The target is a cupin domain-containing protein from Hyphomicrobiales.

Target sequence: MSLVDIDQATAWDPRLDAIAAAPGNHHVLYEDDVIRVLSVTVAPGESEPVHHHRWPSVFVIDRLAKLRDFDGEGNEIALPFPATFDMPLILKLPPQPAHAVRNEDVVAVHGTRIEFKQGFPK

Starting binder sequence: EREREREIDIEDLREVLREIIEFLKSLPAEEVEYNGGPMEVFTFNPEDAKKIRRLLRKLIRLIIRERERER

In silico complex, binder last:
């Protein structure tokens, strides 16, 4: 087994893609060969189905809520959001392995996720 | 024709995306370990927040125009 074969061992199962596995939370606003733009919401008290995000992205959160995050095995992941900020909160993310968010608040979280299928522009 | 306008709008959309990424590169960010690797968290003073909101509105308007052409 070569180092190249090791790098190819991880695959992005399309059944876990955000719009396939969590269609109630991820709505496609626009898609072409270069980007996919999603409207993302998690209602009060809702837990997302487990899903992944195979492309790097910029995630613009315009309504934040009290959230907990869990990996594909159900282990809690820390959400290191700053204590204070003006909206929007923006995250620039690598591809994310399987996870699921739970909204423990009385308001929905909402954001716009811009996925870059060919990597971030130079 | 609509095909020529679509090609221009797609170029504008790509440019706005590039502008957003370049603007973020100019801002302070906190790099934190997260699921799948390090991510960058951006916070904004009011002036920078105004600019990022304008760029995002421009992006959304171009997306709406492209969706209107899908008929």
């Amino acid at each position: 087994m070569s180092l190249v074969d090791i790098d190819q061992a991880t695959a992005w199962d399309p059944r876990l893609d955000a719009i396939a596995a969590a269609p109630g939370n991820h709505h496609v606003l626009y898609e072409d060969d270069v980007i996919r733009v999603l409207s993302v919401t998690v209602a009060p008290g809702e837990s997302e189905p487990v899903h992944h995000h195979r492309w790097p992205s910029v995630f613009v959160i315009d309504r934040l809520a009290k959230l907990r995050d869990f990996d594909g095995e159900g282990n809690e992941i820390a959400l290191p959001f700053p204590a204070t900020f003006d909206m929007p909160l923006i995250l620039k993310l690598p591809p994310q392995p399987a996870h699921a968010v739970r909204n423990e608040d009385v308001v929905a979280v909402h954001g716009t996720r811009i996925e870059f299928k060919q990597g971030f522009p130079k | 024709e609509r095909e020529r306008e679509r090609e221009i709008d797609i170029e504008d959309l790509r440019e706005v995306l590039r502008e957003i990424i370049e603007f973020l590169k100019s801002l302070p960010a906190e790099e934190v370990e997260y699921n799948g690797g390090p991510m960058e968290v951006f916070t904004f003073n009011p002036e920078d927040a105004k600019k990022i909101r304008r760029l995002l509105r421009k992006l959304i308007r171009l997306i709406i125009r492209e969706r209107e052409r899908e008929r």

Every structure here, and every gain, loss or lack of change in binding, is computed rather than measured.

## Trial 1: F42E/R67Y

The starting binder is the first reference. Its loop residue Phe42 packs against target Ile90 and shares a backbone hydrogen bond with it, while Arg67 in helix 2 grazes target Leu29. Predicted binding is greatly reduced. No reliable pose emerges, so contacts cannot explain the loss, though a carboxylate plausibly suits Ile90 poorly.

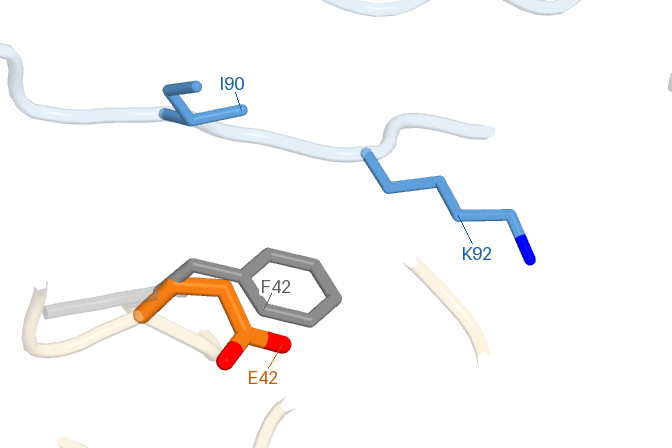
F42E near target Ile90 and Lys92, with the variant laid onto the earlier pose (old side chain gray, new orange, target blue). Dashes in these pictures mark polar contacts in a single prediction; the discussion ignores those that don't recur across predictions.

## Trial 2: L13I/I63Y

Leu13 in helix 1 rests on target Tyr30 and Ile35, and Ile63 in helix 2 on target Leu29, Tyr30 and Val37. The variant scores far below the reference. Ile13 retains only Tyr30, and Tyr63 only Leu29. A bulky ring and a shifted branch may fit this hydrophobic patch badly, but their effects cannot be separated.

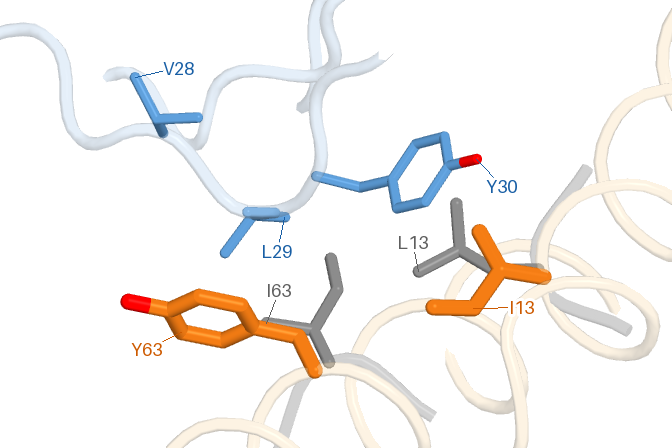
I63Y and L13I near target Val28, Leu29 and Tyr30, with the old binder laid onto the new pose.

## Trial 3: E40Q/A49R

Glu40 in strand 2 holds target Lys92 through a backbone hydrogen bond and a salt bridge. Ala49 in helix 2 only brushes target Met87. Predicted binding is improved, making this the reference. Gln40 keeps the backbone bond without the salt bridge, while Arg49 packs against target Asp86 and Met87 and pairs with Asp86's charge. The added reach may outweigh the lost pairing.

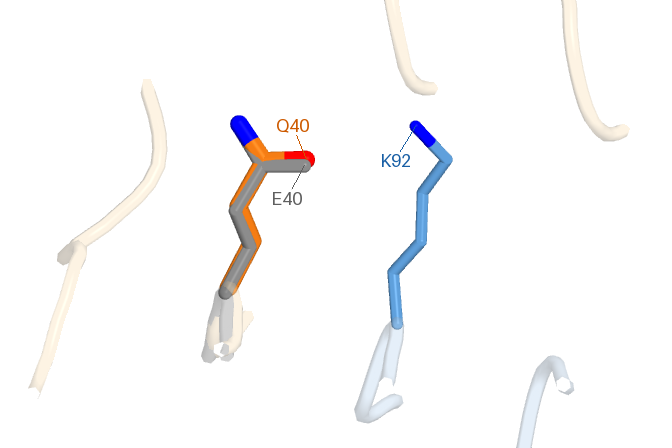
E40Q beside target Lys92.

## Trial 4: P38V/E66L

Pro38 in strand 2 lies at the fringe of target Pro94, and Glu66 in helix 2 leans on target Tyr30. The modelled interaction gets stronger, and both substitutions are carried forward. Val38 remains peripheral, and Leu66 still meets Tyr30. Leucine probably suits the aromatic ring better than glutamate does, and valine may favor the strand.

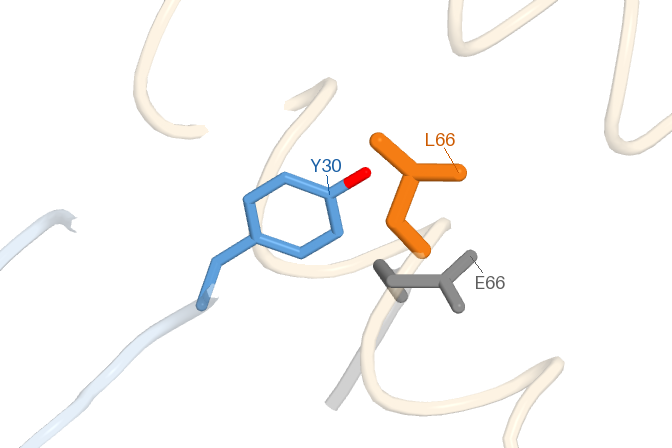
E66L beside target Tyr30.

## Trial 5: I21V/I52F

Ile21 in helix 1 contacts target Phe116, Phe120 and Pro121, and Ile52 in helix 2 contacts target Pro88 and Ile90. Together the substitutions are expected to hurt. Val21 keeps its partners, whereas Phe52 trades Pro88 for target Val60, and binder Phe44 also leaves Pro88. The larger ring may disturb packing there.

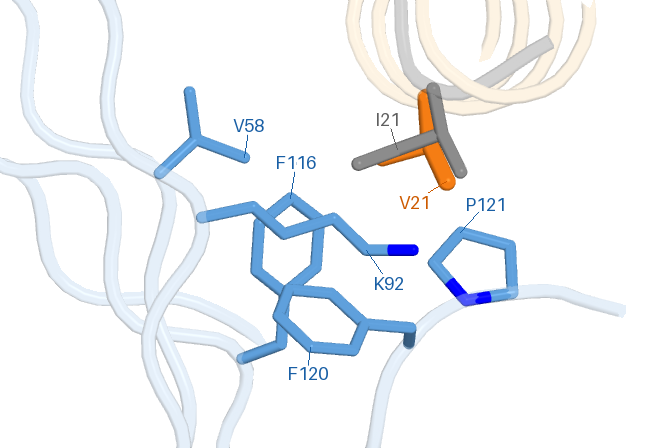
I21V among target Phe116, Phe120 and Pro121.

## Trial 6: R14Q/L66F

Arg14 in helix 1 forms a salt bridge with target Asp32 and packs against target Val34. Binder Leu66 covers target Tyr30. Predicted binding is reduced. Phe66 stays on Tyr30, but neutral Gln14 loses the bridge and scarcely reaches Val34, making the missing charge a plausible cause.

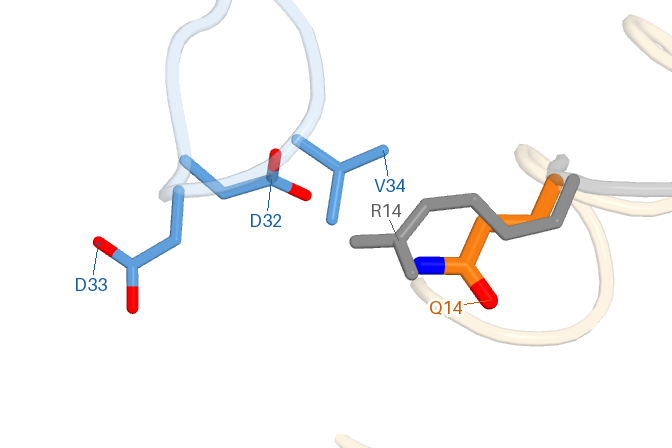
R14Q near target Asp32, Asp33 and Val34.

## Trial 7: L13V/I21V/M39P

Binder Leu13 touches target Tyr30 and Ile35, and binder Ile21 the cluster around target Phe116. Met39 in strand 2 lies across target Pro80, Leu91 and Leu93. The modelled interaction gets much weaker. Val21 holds its contacts, Val13 loses Ile35, and Pro39 exchanges Leu91 for target Pro94. Proline lacks a backbone NH and may distort the strand that pairs with the target.

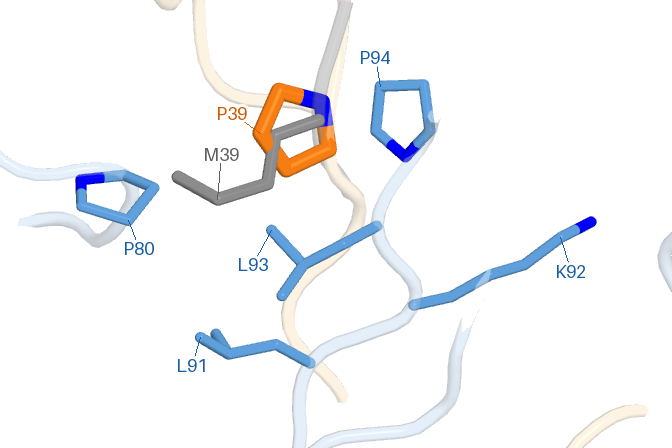
M39P near target Pro80, Leu91, Leu93 and Pro94.

## Trial 8: L17A/V41T/L56F

Leu17 in helix 1 packs against target Ile35, Ile114 and Phe116, Val41 in strand 2 against target Leu91, and Leu56 in helix 2 against target Val60. This combination scores above the reference and replaces it. Ala17 gives up Ile114, Thr41 makes only glancing contact, and Phe56 adds target Thr112. Binder Phe42 loses its backbone bond but gains target Lys92. Shrinking one helix's side chain while enlarging the other's may seat the pair better, though no substitution can be credited alone.

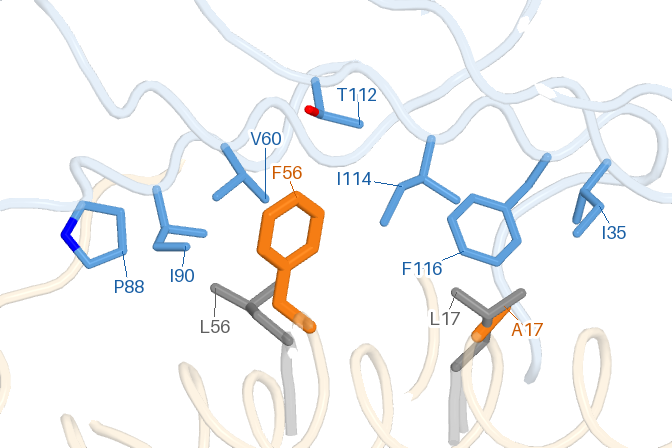
L17A and L56F near target Ile35, Val60, Thr112, Ile114 and Phe116.

## Trial 9: V38L/L59D

Binder Val38 skims target Pro94, and Leu59 in helix 2 sits on target Ile114. Predicted binding is sharply reduced. Leu38 is still peripheral, while Asp59 hardly meets Ile114. The likely cost is placing a charge, which prefers water, against a hydrophobic surface.

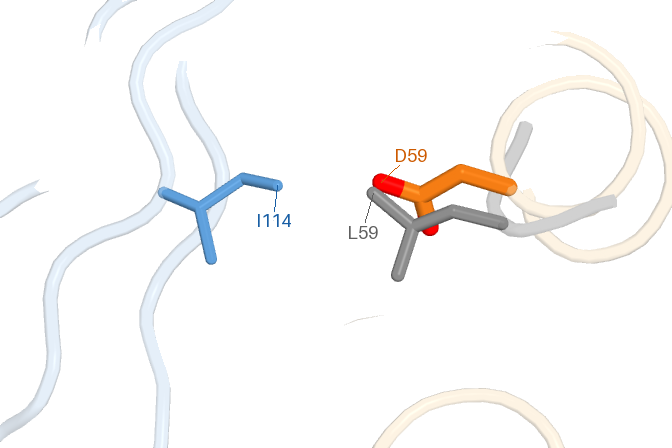
L59D beside target Ile114.

## Trial 10: K25V/F42E

Lys25 in helix 1 hydrogen-bonds to the backbone of target Lys122, and binder Phe42 packs against target Ile90 and Lys92. The variant scores below the reference. Val25 cannot make that bond, and Glu42 forms a salt bridge with Lys92 but abandons Ile90. Both variants carrying F42E fare worse, suggesting that charge pairing does not replace hydrophobic cover here.

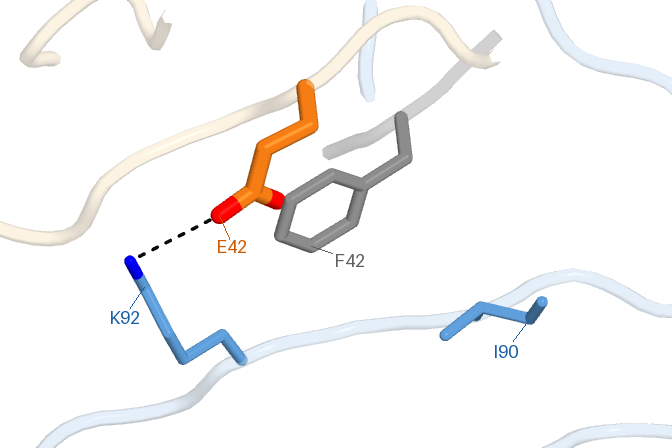
F42E near target Ile90 and Lys92.

## Trial 11: L13V/L24I/N35T

In helix 1, Leu13 contacts target Tyr30 and Ile35, and Leu24 target Val58 and Ile90. The binder's loop residue Asn35 touches target Ile77 and Pro97 and hydrogen-bonds to Pro97's backbone. The modelled interaction gets weaker. Ile24 keeps its partners, Thr35 loses the hydrogen bond, and Val13 loses target Ile35. Every variant with a beta-branched residue at 13 has scored lower, hinting that leucine's shape matters.

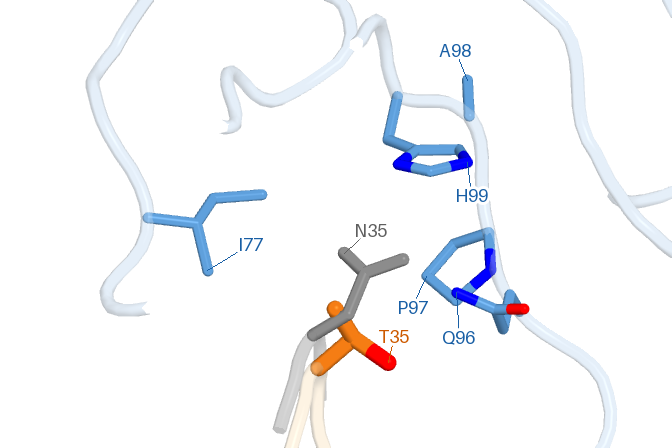
N35T near target Ile77, Gln96 and Pro97.

## Trial 12: R14K/V38I

Binder Arg14 pairs with target Asp32 and touches target Val34, while binder Val38 borders target Pro94. Predicted binding is essentially unchanged, so the reference stays. Lys14 reproduces arginine's contacts, and Ile38 remains marginal. Either positive side chain appears to satisfy Asp32.

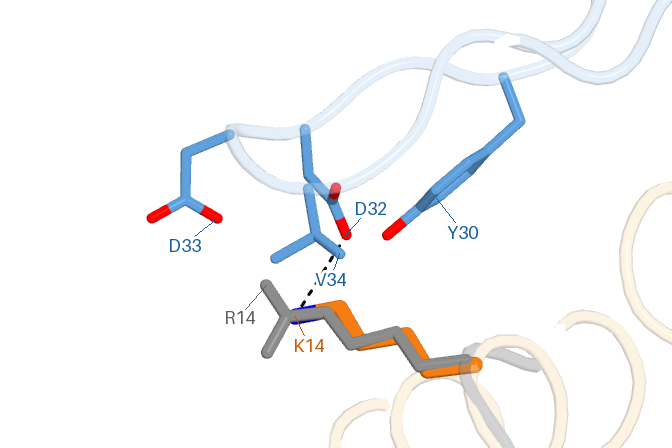
R14K near target Asp32 and Val34.

## Trial 13: I21V/Q40Y

Binder Ile21 meets target Phe116, Phe120 and Pro121, and binder Gln40 bonds backbone to backbone with target Lys92. The variant scores level with the reference and is not retained. Val21 and Tyr40 preserve these contacts. Position 40 probably tolerates variety because its main chain makes the bond.

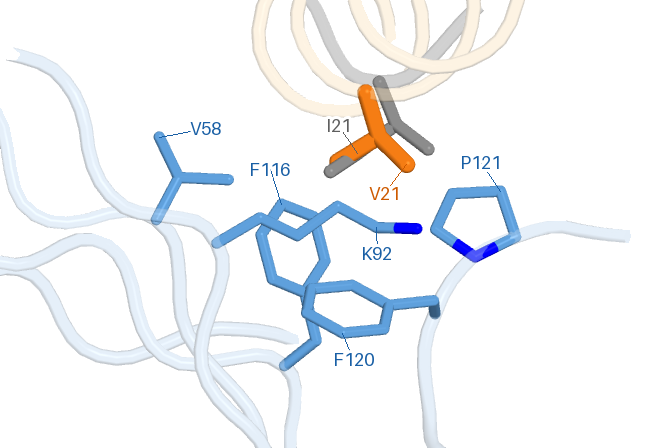
I21V near target Phe116, Phe120 and Pro121.

## Trial 14: I10Y/Y34R/N35P

Ile10 in helix 1 grazes target Tyr30 and Asp32. Tyr34 in strand 1 hydrogen-bonds to target Asp69 and packs against target Ile77, Leu79, Pro80 and Leu93, while binder Asn35 bonds to target Pro97's backbone. These substitutions are expected to hurt. Tyr10 settles on Tyr30. Arg34 gains a salt bridge with Asp69 and a bond to target Ala78's backbone but loses the ring's packing, and Pro35 loses its hydrogen bond. Arginine may sit poorly on this hydrophobic patch, or proline may strain the loop.

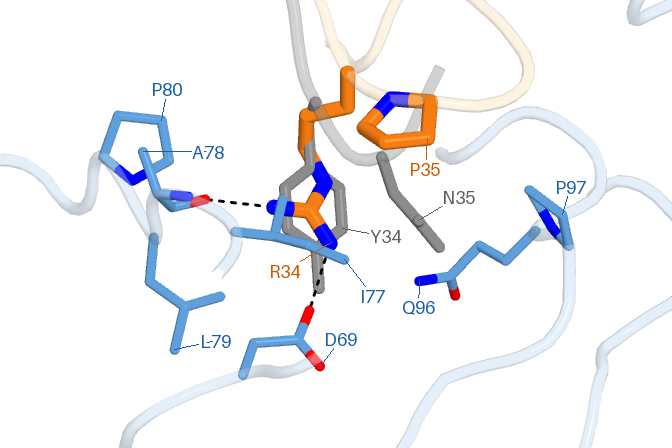
Y34R and N35P near target Asp69, Ile77, Ala78, Leu79 and Pro97.

## Trial 15: R14Y/L24Q

Binder Arg14 bridges to target Asp32, and binder Leu24 rests on target Val58 and Ile90. Predicted binding is reduced. Tyr14 hydrogen-bonds to Asp32 and packs more widely, but carries no charge. Polar Gln24 loses Ile90. Either the missing salt bridge or the poorer hydrophobic cover could be responsible.

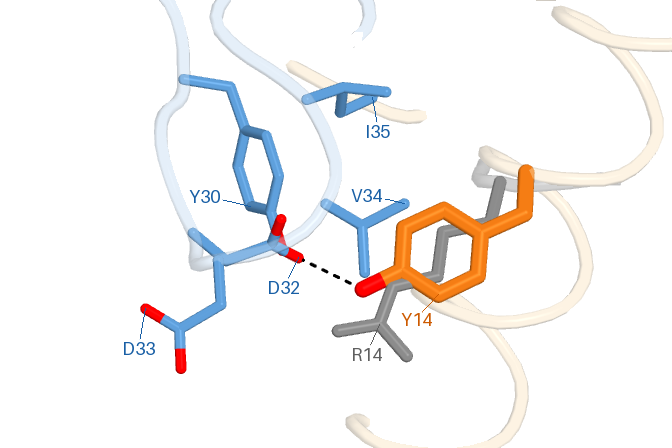
R14Y near target Asp32, Val34 and Ile35.

## Trial 16: I21V/R53D

Binder Ile21 occupies the cluster around target Phe116. Arg53 in helix 2 hydrogen-bonds to target Met87's backbone and touches target Pro88. The modelled interaction is about as strong as before, and the reference stands. Val21 keeps its contacts, while Asp53 drops the bond and binder Arg49 loosens its hold on the same target loop. These contacts seem to contribute little.

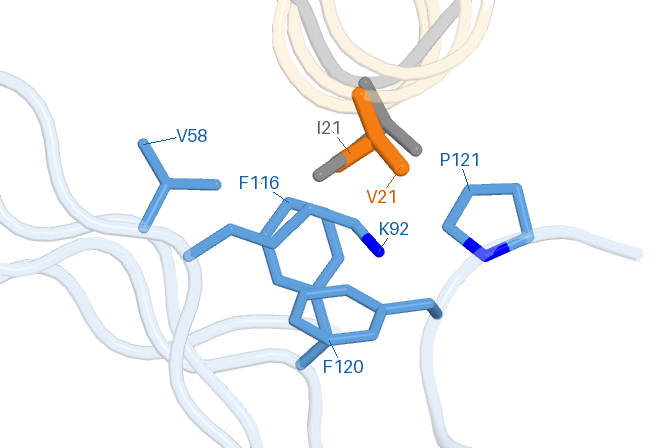
I21V beside target Phe116, Phe120 and Pro121.

## Trial 17: F42I/F44T/R67I

The binder's loop residues Phe42 and Phe44 both contact target Ile90, with Phe42 also on target Lys92. Binder Arg67 bonds to target Leu29's backbone. The set is expected neither to help nor to hurt, and is not carried forward. Ile42 packs against Ile90 and restores the backbone bond to it, while Thr44 and Ile67 make little contact. Position 42 seems to need hydrophobicity more than aromaticity.

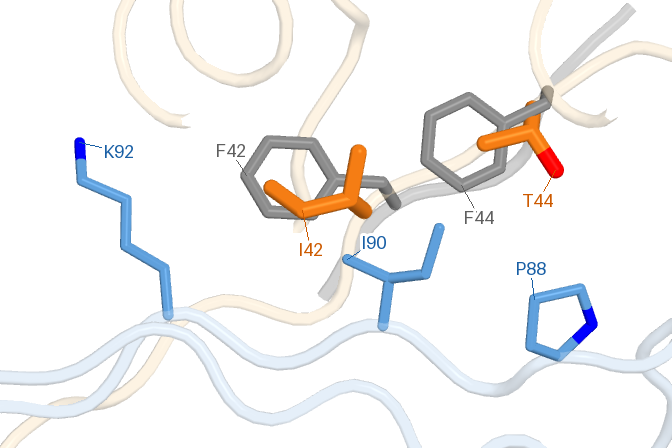
F42I and F44T near target Pro88, Ile90 and Lys92.

## Trial 18: I21V/Y34G/I63V

Binder Ile21 contacts the cluster around target Phe116, binder Tyr34 spans target Asp69 and the Leu79 patch, and binder Ile63 touches target Leu29, Tyr30 and Val37. Predicted binding is about the same, leaving the reference in place. Both valines keep their partners, but Gly34 makes no lasting contact. The contacts do not explain this tolerance, which suggests that losing Tyr34's packing was not by itself the problem in trial 14.

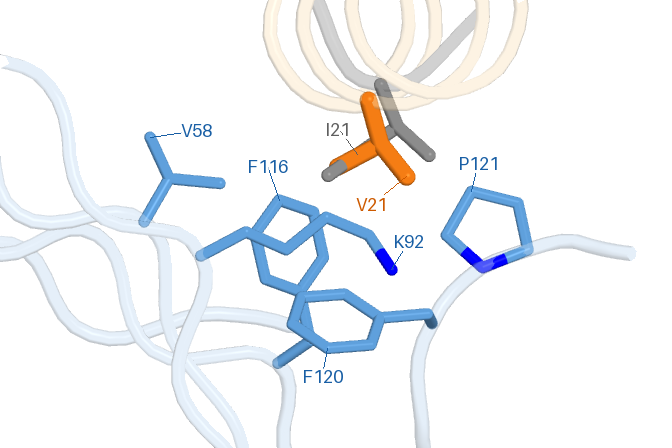
I21V with target Phe116, Phe120 and Pro121.

## What the target wants

The best design comes from trial 8 and carries L17A/P38V/E40Q/V41T/A49R/L56F/E66L. Its predicted binding is far above that of the start, and its modelled interface is confident.

Final sequence: EREREREIDIEDLREVAREIIEFLKSLPAEEVEYNGGVMQTFTFNPEDRKKIRRLFRKLIRLIIRLRERER

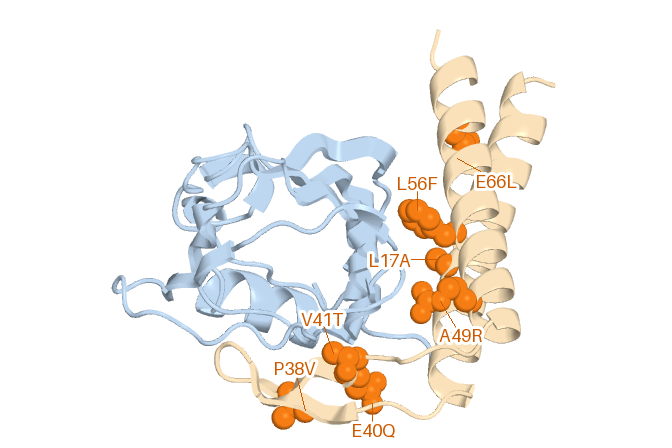
The final complex, with the target pale blue, the binder pale orange and side chains differing from the start as orange spheres.

Because substitutions came in groups, individual preferences are inferences. The predictions favor hydrophobic helix faces against the target's strands. Around target Tyr30, that means binder Leu13, Leu66 and isoleucine or valine at 63. Further along, they favor small Ala17 together with Phe56, isoleucine or valine at 21 against target Phe116, and Leu59 against target Ile114. Target Ile90 is best covered by Leu24 and by phenylalanine or isoleucine at 42.

The favored polar features are arginine or lysine at binder position 14 for target Asp32, and backbone pairing between position 40 and target Lys92, with Met39 packed alongside. Arg49 and Asn35 are reasonable to keep, while positions 40, 44, 53 and 67 accept quite different side chains, and even Tyr34 can give way to glycine.

The predictions disfavor acidic residues at 42 and 59, proline at 39, beta-branching at 13, neutral residues at 14 and aromatic bulk at 52 or 63. They also warn against trading hydrophobic packing for a new salt bridge.